Client: The site on this DUF1579 domain-containing protein is mostly strands, with methionines and other greasy side chains lying among charged and polar ones. How does a helical minibinder cover the grease while satisfying the polar groups?

The target: MNNNRIENTEFKKLIGKWKTEGRILATENSPEMKITGTDTYELILNGYFVLHKADVMMGKERSKTFEIIGLDPQNDRITLEHYNNQGASGKMSGTLKNNELKIYGEMLRFKGKLNASDNQLIGTWEKKDDLGEWKSFLGMKLTK

The starting binder: MSPILREALERVRSGMLREARRLLREEIAEHKRRVARGELTEEEQVEYGYSFAIVLVRILMAHSNPNQ

Co-folded model of the target and the binder:
Amino acid sequence: MNNNRIENTEFKKLIGKWKTEGRILATENSPEMKITGTDTYELILNGYFVLHKADVMMGKERSKTFEIIGLDPQNDRITLEHYNNQGASGKMSGTLKNNELKIYGEMLRFKGKLNASDNQLIGTWEKKDDLGEWKSFLGMKLTK
Amino acid sequence: MSPILREALERVRSGMLREARRLLREEIAEHKRRVARGELTEEEQVEYGYSFAIVLVRILMAHSNPNQ
């Protein structure tokens, strides 16, 4: 029973409200774009799950995401199910161990690190290109 | 944002991510041809670039299962 509660894992370090800063890296066809906003993480349903809300601006475009995060103890992983303000939804998996947050989707992955005080998370989203190689495309910094 | 990019975003809303990616690639290719023909100001090129980045992030973040 307690092995299924995300509150009993390192993931509790993310609980709170974070100021979000990020940048979509420039490419041949696009300039760098700044991302600003907030991310919040809240324990829900008796600590079995986390409600994550993202509310950011990408240039002039507002992006809002609602995400339920839970524990899968059989695989020592977290599951992330998200829904956004474009009507899209999806699932990813990940881990948070030794202050390293990793998230895996099919065409995306994230690697980030919490500092020693658990008040700064710096990381990078990578995308898979047409050759199957992973390329950085979005850097993120969250502070509380 | 161009009509084709707005259509790509509509495909994202419908979960048609493969079609959204294809529309984005086609619009980038047309953009390159317009730049080569001198049809766009520097400001327009920057604005198109921002739109390409936004649409790509929307497509990638919307992934629930492959090949939508």

Consultant: We can compare each step with the reference, the best design so far. Replacements are always in the binder, and their contact partners in the target. Nothing here is measured; structures and effects on binding are all a model's predictions.

Client: What happens to binding if we go with S14T/E47Q? Neither Ser14 in the first helix nor Glu47 in the third has a steady partner.

Consultant: Nothing really; predicted binding is roughly unchanged, and the reference stays. Neither new side chain engages the target, which probably explains it.

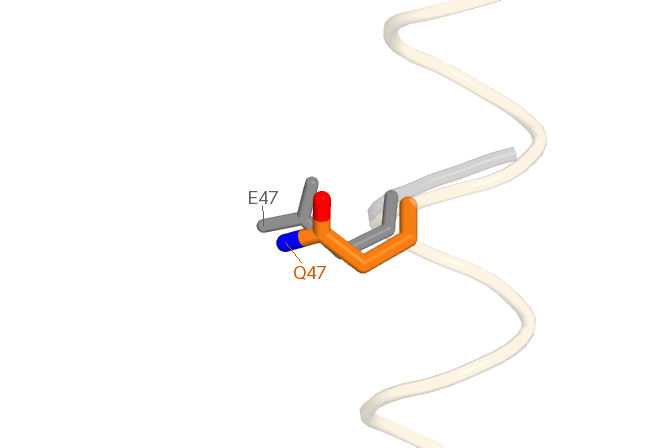
E47Q, with no target residue near enough to draw; close-ups show old side chains gray, new ones orange and target residues blue. Dashes in these pictures mark polar contacts in a single prediction; only those that persist from model to model count as bonds in the text.

Client: Ile54 lies against target Met33, Met58 and Glu61, while Asn65, in the tail, grazes Glu106. With I54K/N65Y, would the binder hold more firmly?

Consultant: No, less firmly, by prediction. The binder cannot be placed reliably, so the new contacts are unknown. A charge between methionines may be costly.

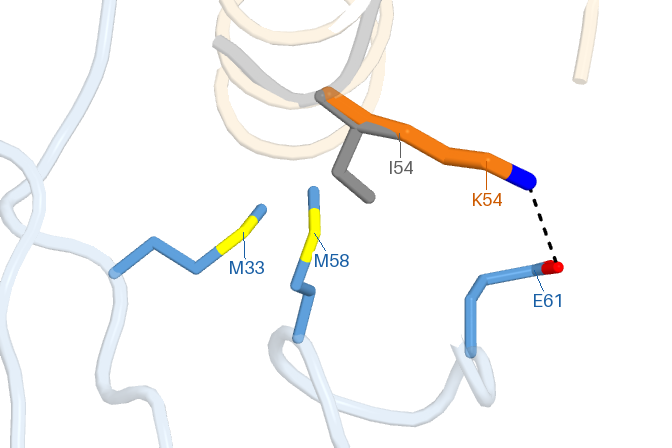
I54K beside target Met33, Met58 and Glu61.

Client: Is L9N/I54F likely to strengthen binding? It changes that same isoleucine and Leu9, which brushes target Gln86.

Consultant: No, it probably weakens it. Again no dependable arrangement emerges. The ring may crowd the methionines, or asparagine may unsettle the first helix.

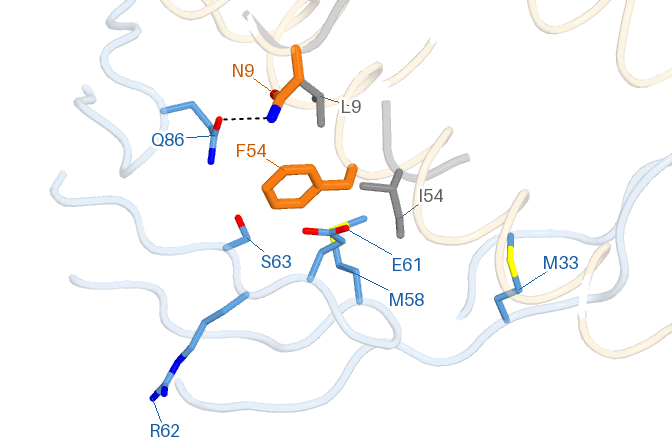
I54F and L9N with target Met33, Met58, Glu61 and Gln86.

Client: Arg58 forms a salt bridge with target Glu61 and hydrogen bonds to Ser63, Asn85 and the Arg62 backbone. Binder His63 rests on Glu106 and Met107. Before I order R58Y/H63E, does it hurt binding?

Consultant: No, it is predicted to help greatly, and becomes the reference. Tyr58 keeps the bonds to Ser63 and Asn85 while lying against Met58, Asn84 and Gln86. Glu63 stays on Met107, and binder Ser64 gains a backbone-to-backbone bond with Lys91. Tyrosine plausibly suits this half-greasy, half-polar patch, though the replacements share the credit.

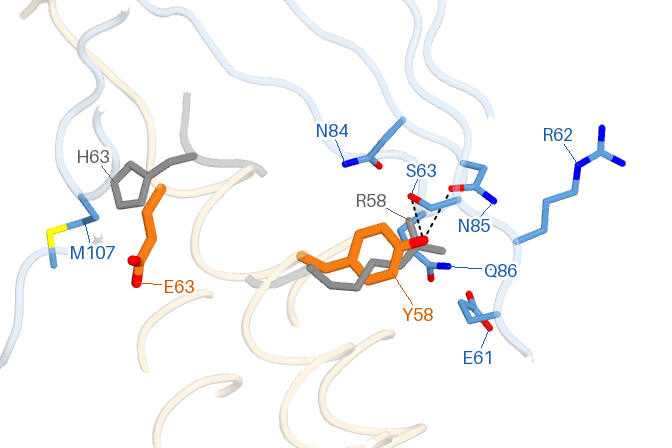
R58Y/H63E among target Glu61, Ser63, Asn84, Asn85, Gln86 and Met107.

Client: Does I54Y/Y58K/P66Q reduce binding? It replaces that tyrosine, the isoleucine between the methionines, and Pro66, which leans on target Lys91.

Consultant: Yes, it reduces predicted binding. Tyr54 bonds to Gln86 but leaves Met33, Lys58 keeps only the Ser63 bond, and Gln66 has no steady partner. Poorer nonpolar coverage may be responsible.

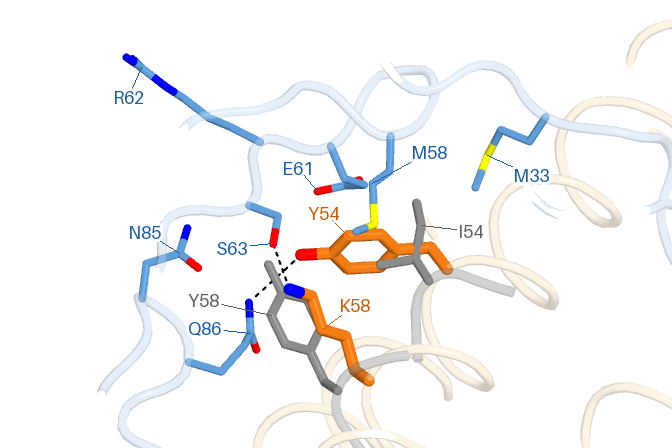
Y58K and I54Y with target Met33, Met58, Ser63 and Gln86.

Client: Val57 touches target Met58 and Phe137, and Glu63 touches Met107. Is V57P/E63K likely to gain or lose affinity?

Consultant: Likely to lose it. The binder shifts, with Pro57 just reaching Leu108 and Lys63 meeting Glu106. Proline lacks the backbone hydrogen a helix needs, so it may distort the main binding helix.

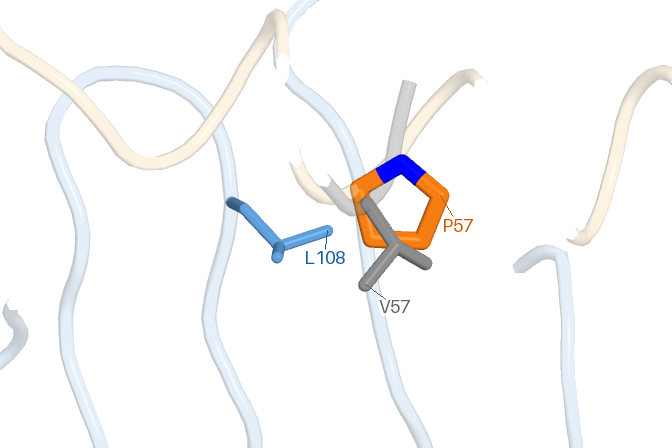
V57P near target Leu108, with the old binder laid onto the new pose.

Client: What happens with Y58F/M61R? Tyr58 bonds to target Ser63 and Asn85, and the Met61 backbone to His82.

Consultant: Predicted binding gets weaker. Phe58 still meets Met58 but loses both hydrogen bonds, while Arg61 lies against His82 and Leu108. Either the missing hydroxyl or a charge beside leucine could account for it.

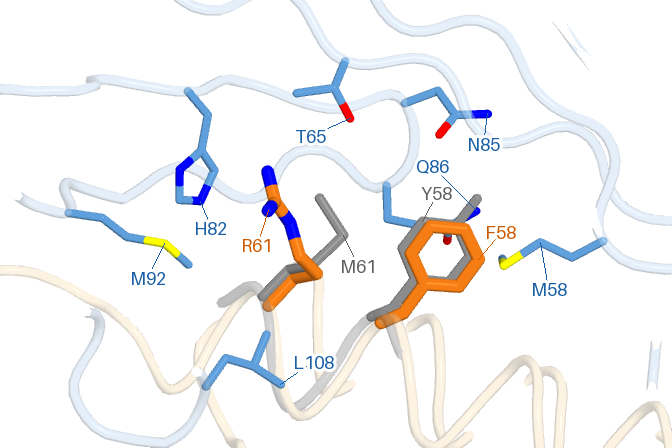
Y58F/M61R with target Met58, His82, Asn85 and Leu108.

Client: Tyr50 covers target Pro31 and Met33, and Phe52 skims Asn29. Would Y50K/F52Y hold on more firmly?

Consultant: No, less firmly, in the model. Lys50 reaches the same partners and Tyr52 settles against Asn29. A flexible, charged chain may cover proline and methionine less well than a ring.

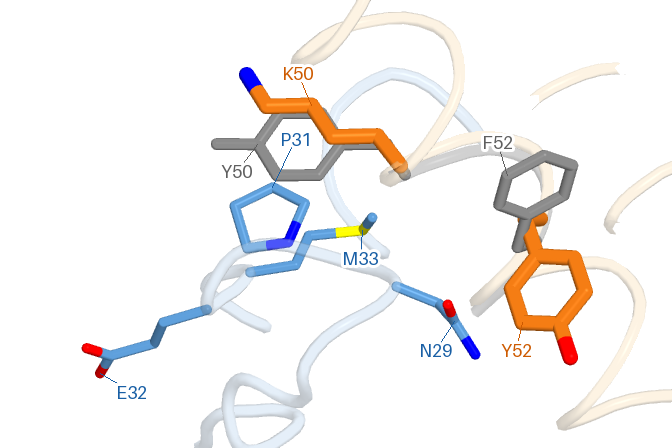
Y50K/F52Y beside target Asn29, Pro31 and Met33.

Client: Is Y50K/M61Y/S64W likely to strengthen binding? Besides Tyr50 and Met61, it changes Ser64, which bonds to target Lys91 and touches Met92.

Consultant: No, it probably weakens it greatly. Lys50 keeps only Met33, Tyr61 meets His82, Met92 and Leu108, and Trp64 contacts Lys91, Met92 and Gly105 without the backbone bond. The added bulk may keep the binder's backbone off that strand.

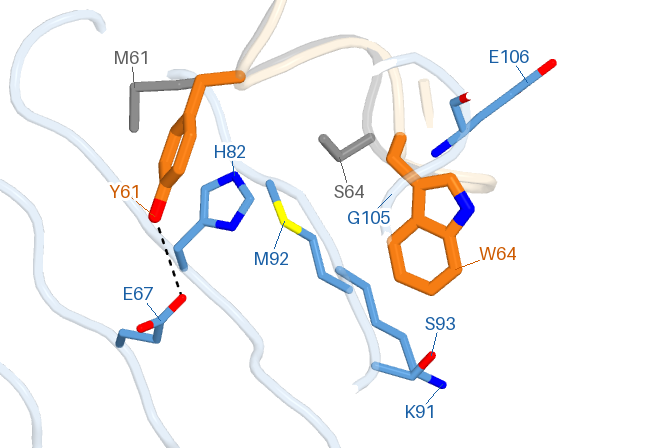
S64W and M61Y with target His82, Lys91, Met92 and Gly105.

Client: Leu9 brushes target Gln86, Arg13 rests on Gly87, and Tyr58 fills the patch between Met58 and Asn85. Before I order L9E/R13K/Y58T, does it hurt?

Consultant: Yes, predicted binding suffers badly. All three new residues make only glancing contact around Gln86. Threonine seems too short to replace tyrosine's ring and hydrogen bonds, though its effect isn't isolated.

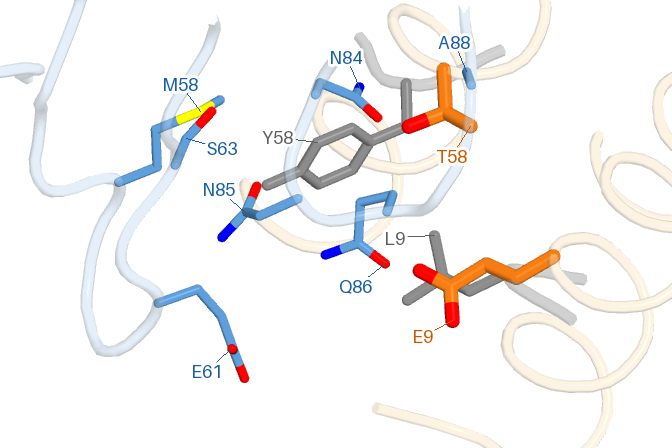
Y58T and L9E with target Met58, Ser63, Asn84, Asn85 and Gln86.

Client: Does F52S/M61H reduce binding? Phe52 skims target Asn29, and Met61 has its backbone bond to His82.

Consultant: Yes, sharply, in the prediction. With no trustworthy placement, contacts can't explain it. Losing two nonpolar side chains might weaken the fold or the interface.

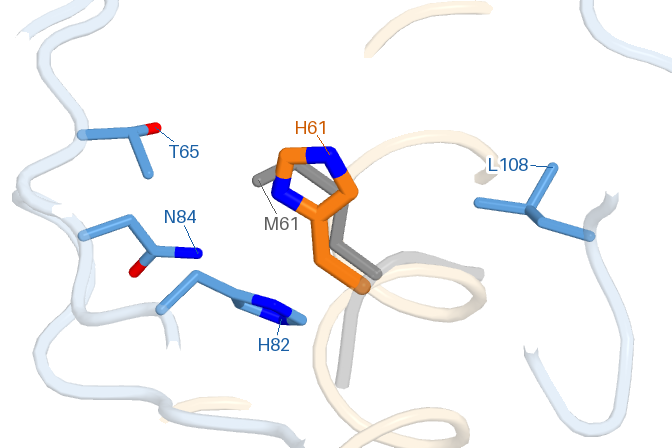
M61H laid onto the earlier pose, near target Thr65, His82, Asn84 and Leu108.

Client: Ile28, in the second helix, touches target Asn29, and Leu60 sits among Leu108, Lys127 and Phe137. Does I28T/L60F gain or lose affinity?

Consultant: It is likely to lose a great deal. Thr28 hardly reaches Asn29, and Phe60 keeps Lys127 and Phe137 but leaves Leu108. A rigid ring may fit that hollow poorly.

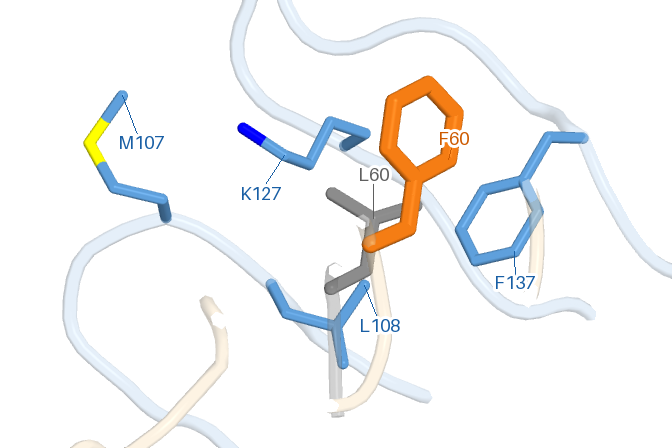
L60F with target Met107, Leu108, Lys127 and Phe137.

Client: What happens with A53V/L60M? It changes the same leucine and Ala53, which touches target Ile24.

Consultant: Predicted binding improves, making this the reference. Val53 adds Met33 to Ile24, and Met60 adds Met107 to leucine's partners. Both plausibly fill spare nonpolar space, valine by modest growth and methionine by flexibility.

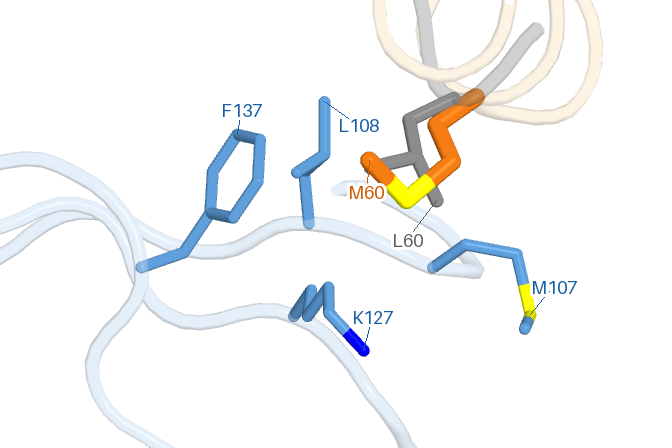
L60M with target Met107, Leu108, Lys127 and Phe137.

Client: Arg6 has no steady partner, Val46 touches target Pro31, and Gln68 grazes Glu106. Would R6E/V46K/Q68N hold on more firmly?

Consultant: Yes, more firmly by prediction, so it becomes the reference. Lys46 stays on Pro31, while Glu6 and Asn68 make no lasting contact. Elsewhere, binder Arg13 gains a hydrogen bond to Gln86, but the replaced residues' own contacts don't explain the gain.

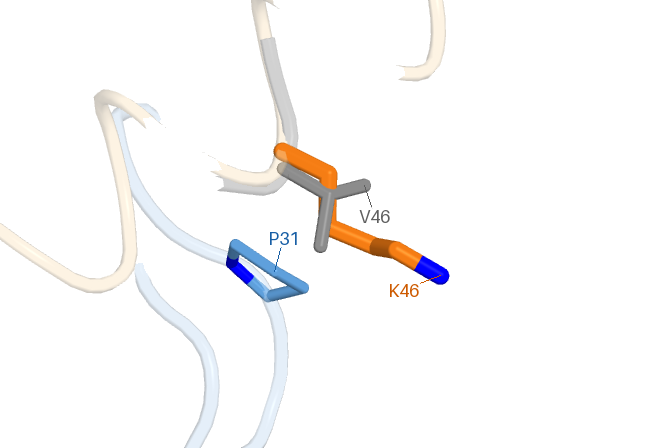
V46K beside target Pro31.

Client: Is L56F/V57A/E63L likely to strengthen binding? Leu56 lies along target Lys127, Val57 against Met58 and Phe137, and Glu63 on Met107.

Consultant: No, it probably weakens it greatly. Phe56 reaches Lys127 and Phe137, Ala57 loses Phe137, and Leu63 moves to Leu108. Alanine may leave a gap that the neighbouring ring cannot fill.

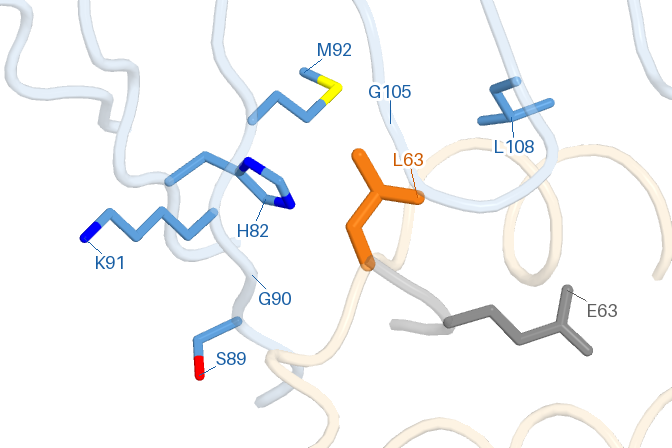
E63L with target His82, Lys91, Met92 and Leu108.

Client: Arg21 just reaches target Met107, and Tyr50 covers Pro31 and Met33. Before I order R21Q/Y50Q, does it hurt?

Consultant: Yes, modelled binding suffers badly. Gln21 stays marginal, Gln50 keeps only Met33, and binder Ser64 loses its backbone bond. As with lysine at position 50, the missing ring is a plausible cause.

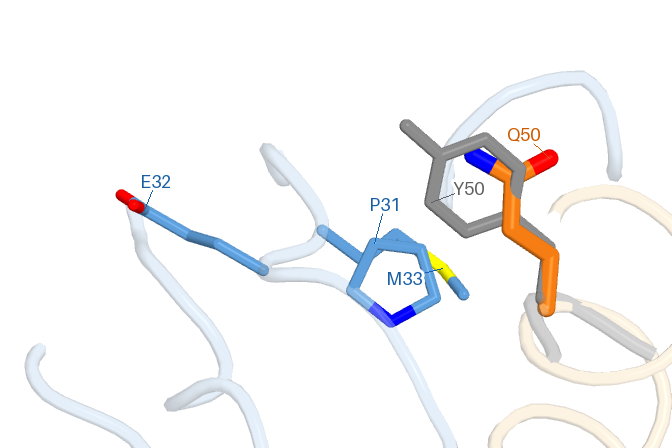
Y50Q beside target Pro31, Glu32 and Met33.

Client: Does H31F/E47Q reduce binding? His31 has no steady partner, while Glu47 now forms a salt bridge with target Lys60.

Consultant: No, predicted binding holds, and the reference stays. Phe31 brushes Asn29, and Gln47 gives up the bridge. That pairing may be worth little because water competes for both charges.

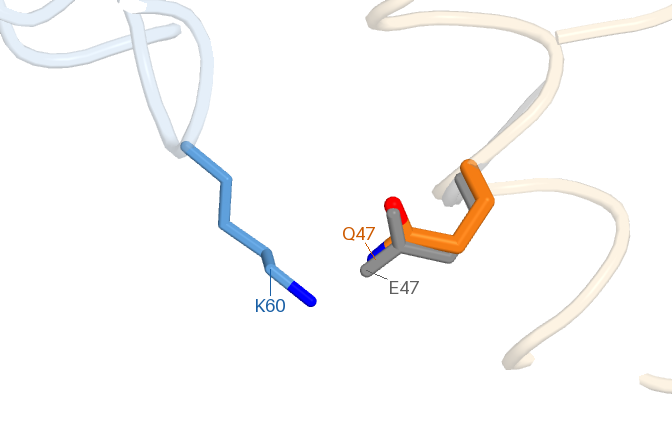
E47Q near target Lys60.

Client: Glu63 rests on target Met107, and Asn65 on Ser89. Is E63A/N65Q likely to gain or lose affinity?

Consultant: Likely to lose it. Ala63 touches Glu106 and Met107, and Gln65 takes over the Lys91 backbone bond from binder Ser64. This rearrangement may seat the helix less well, since Tyr58 also loses its bond to Asn85.

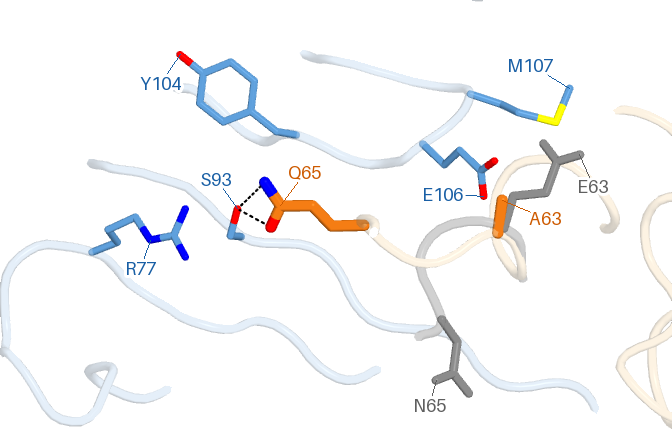
E63A/N65Q near target Glu106 and Met107, with the old binder laid onto the new pose.

Client: What happens with R13Q/L56M? Arg13 bonds to target Gln86, and Leu56 lies along Lys127.

Consultant: Predicted binding gets much weaker. Gln13 preserves the bond, but Met56 leaves Lys127, and binder Tyr58 loses touch with Asn84. Those losses may contribute, though they hardly explain so large a drop.

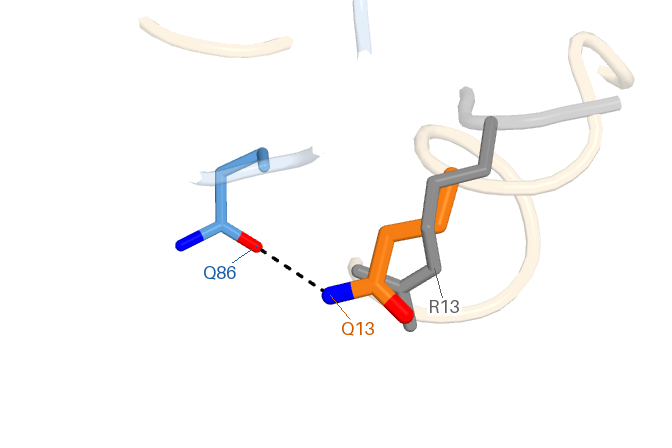
R13Q beside target Gln86.

Client: Which design comes out best overall?

Consultant: The one carrying R58Y/H63E, A53V/L60M and R6E/V46K/Q68N. Its modelled interface is confident, and it is predicted to bind far better than the start.

Its sequence: MSPILEEALERVRSGMLREARRLLREEIAEHKRRVARGELTEEEQKEYGYSFVIVLVYIMMAESNPNN

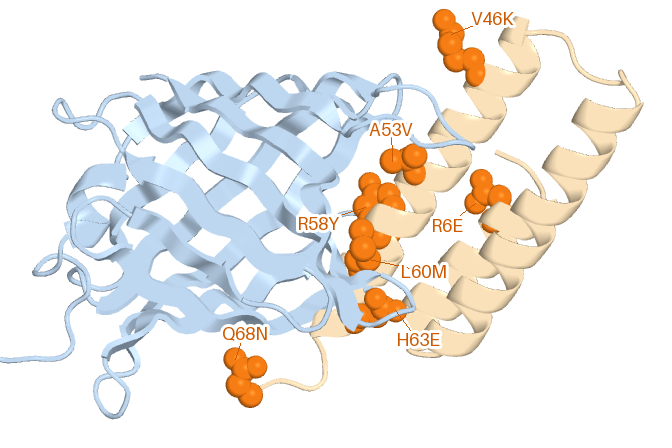
The final complex, target pale blue and binder pale orange, with side chains that differ from the start as orange spheres.

Client: So what does this target want from a binder?

Consultant: The predictions favor a third helix with a closely fitted nonpolar face. That means an aromatic Tyr50 over target Pro31 and Met33, and medium aliphatics at binder positions 53, 54 and 57 across Ile24, Met33, Met58 and Phe137. Binder Leu56 lies along Lys127, with a flexible Met60 reaching Met107 and Leu108. At the polar edge, they favor binder Tyr58, offering both a ring and a hydroxyl, then Glu63 on Met107 and a small Ser64 pairing with the target's Lys91 backbone.

They disfavor proline in that helix, polar substitutes for its greasy residues, new rings at binder positions 54, 56, 60, 61 or 64, and giving up either interface tyrosine. Since the replacements come in groups, each single-position preference remains an inference.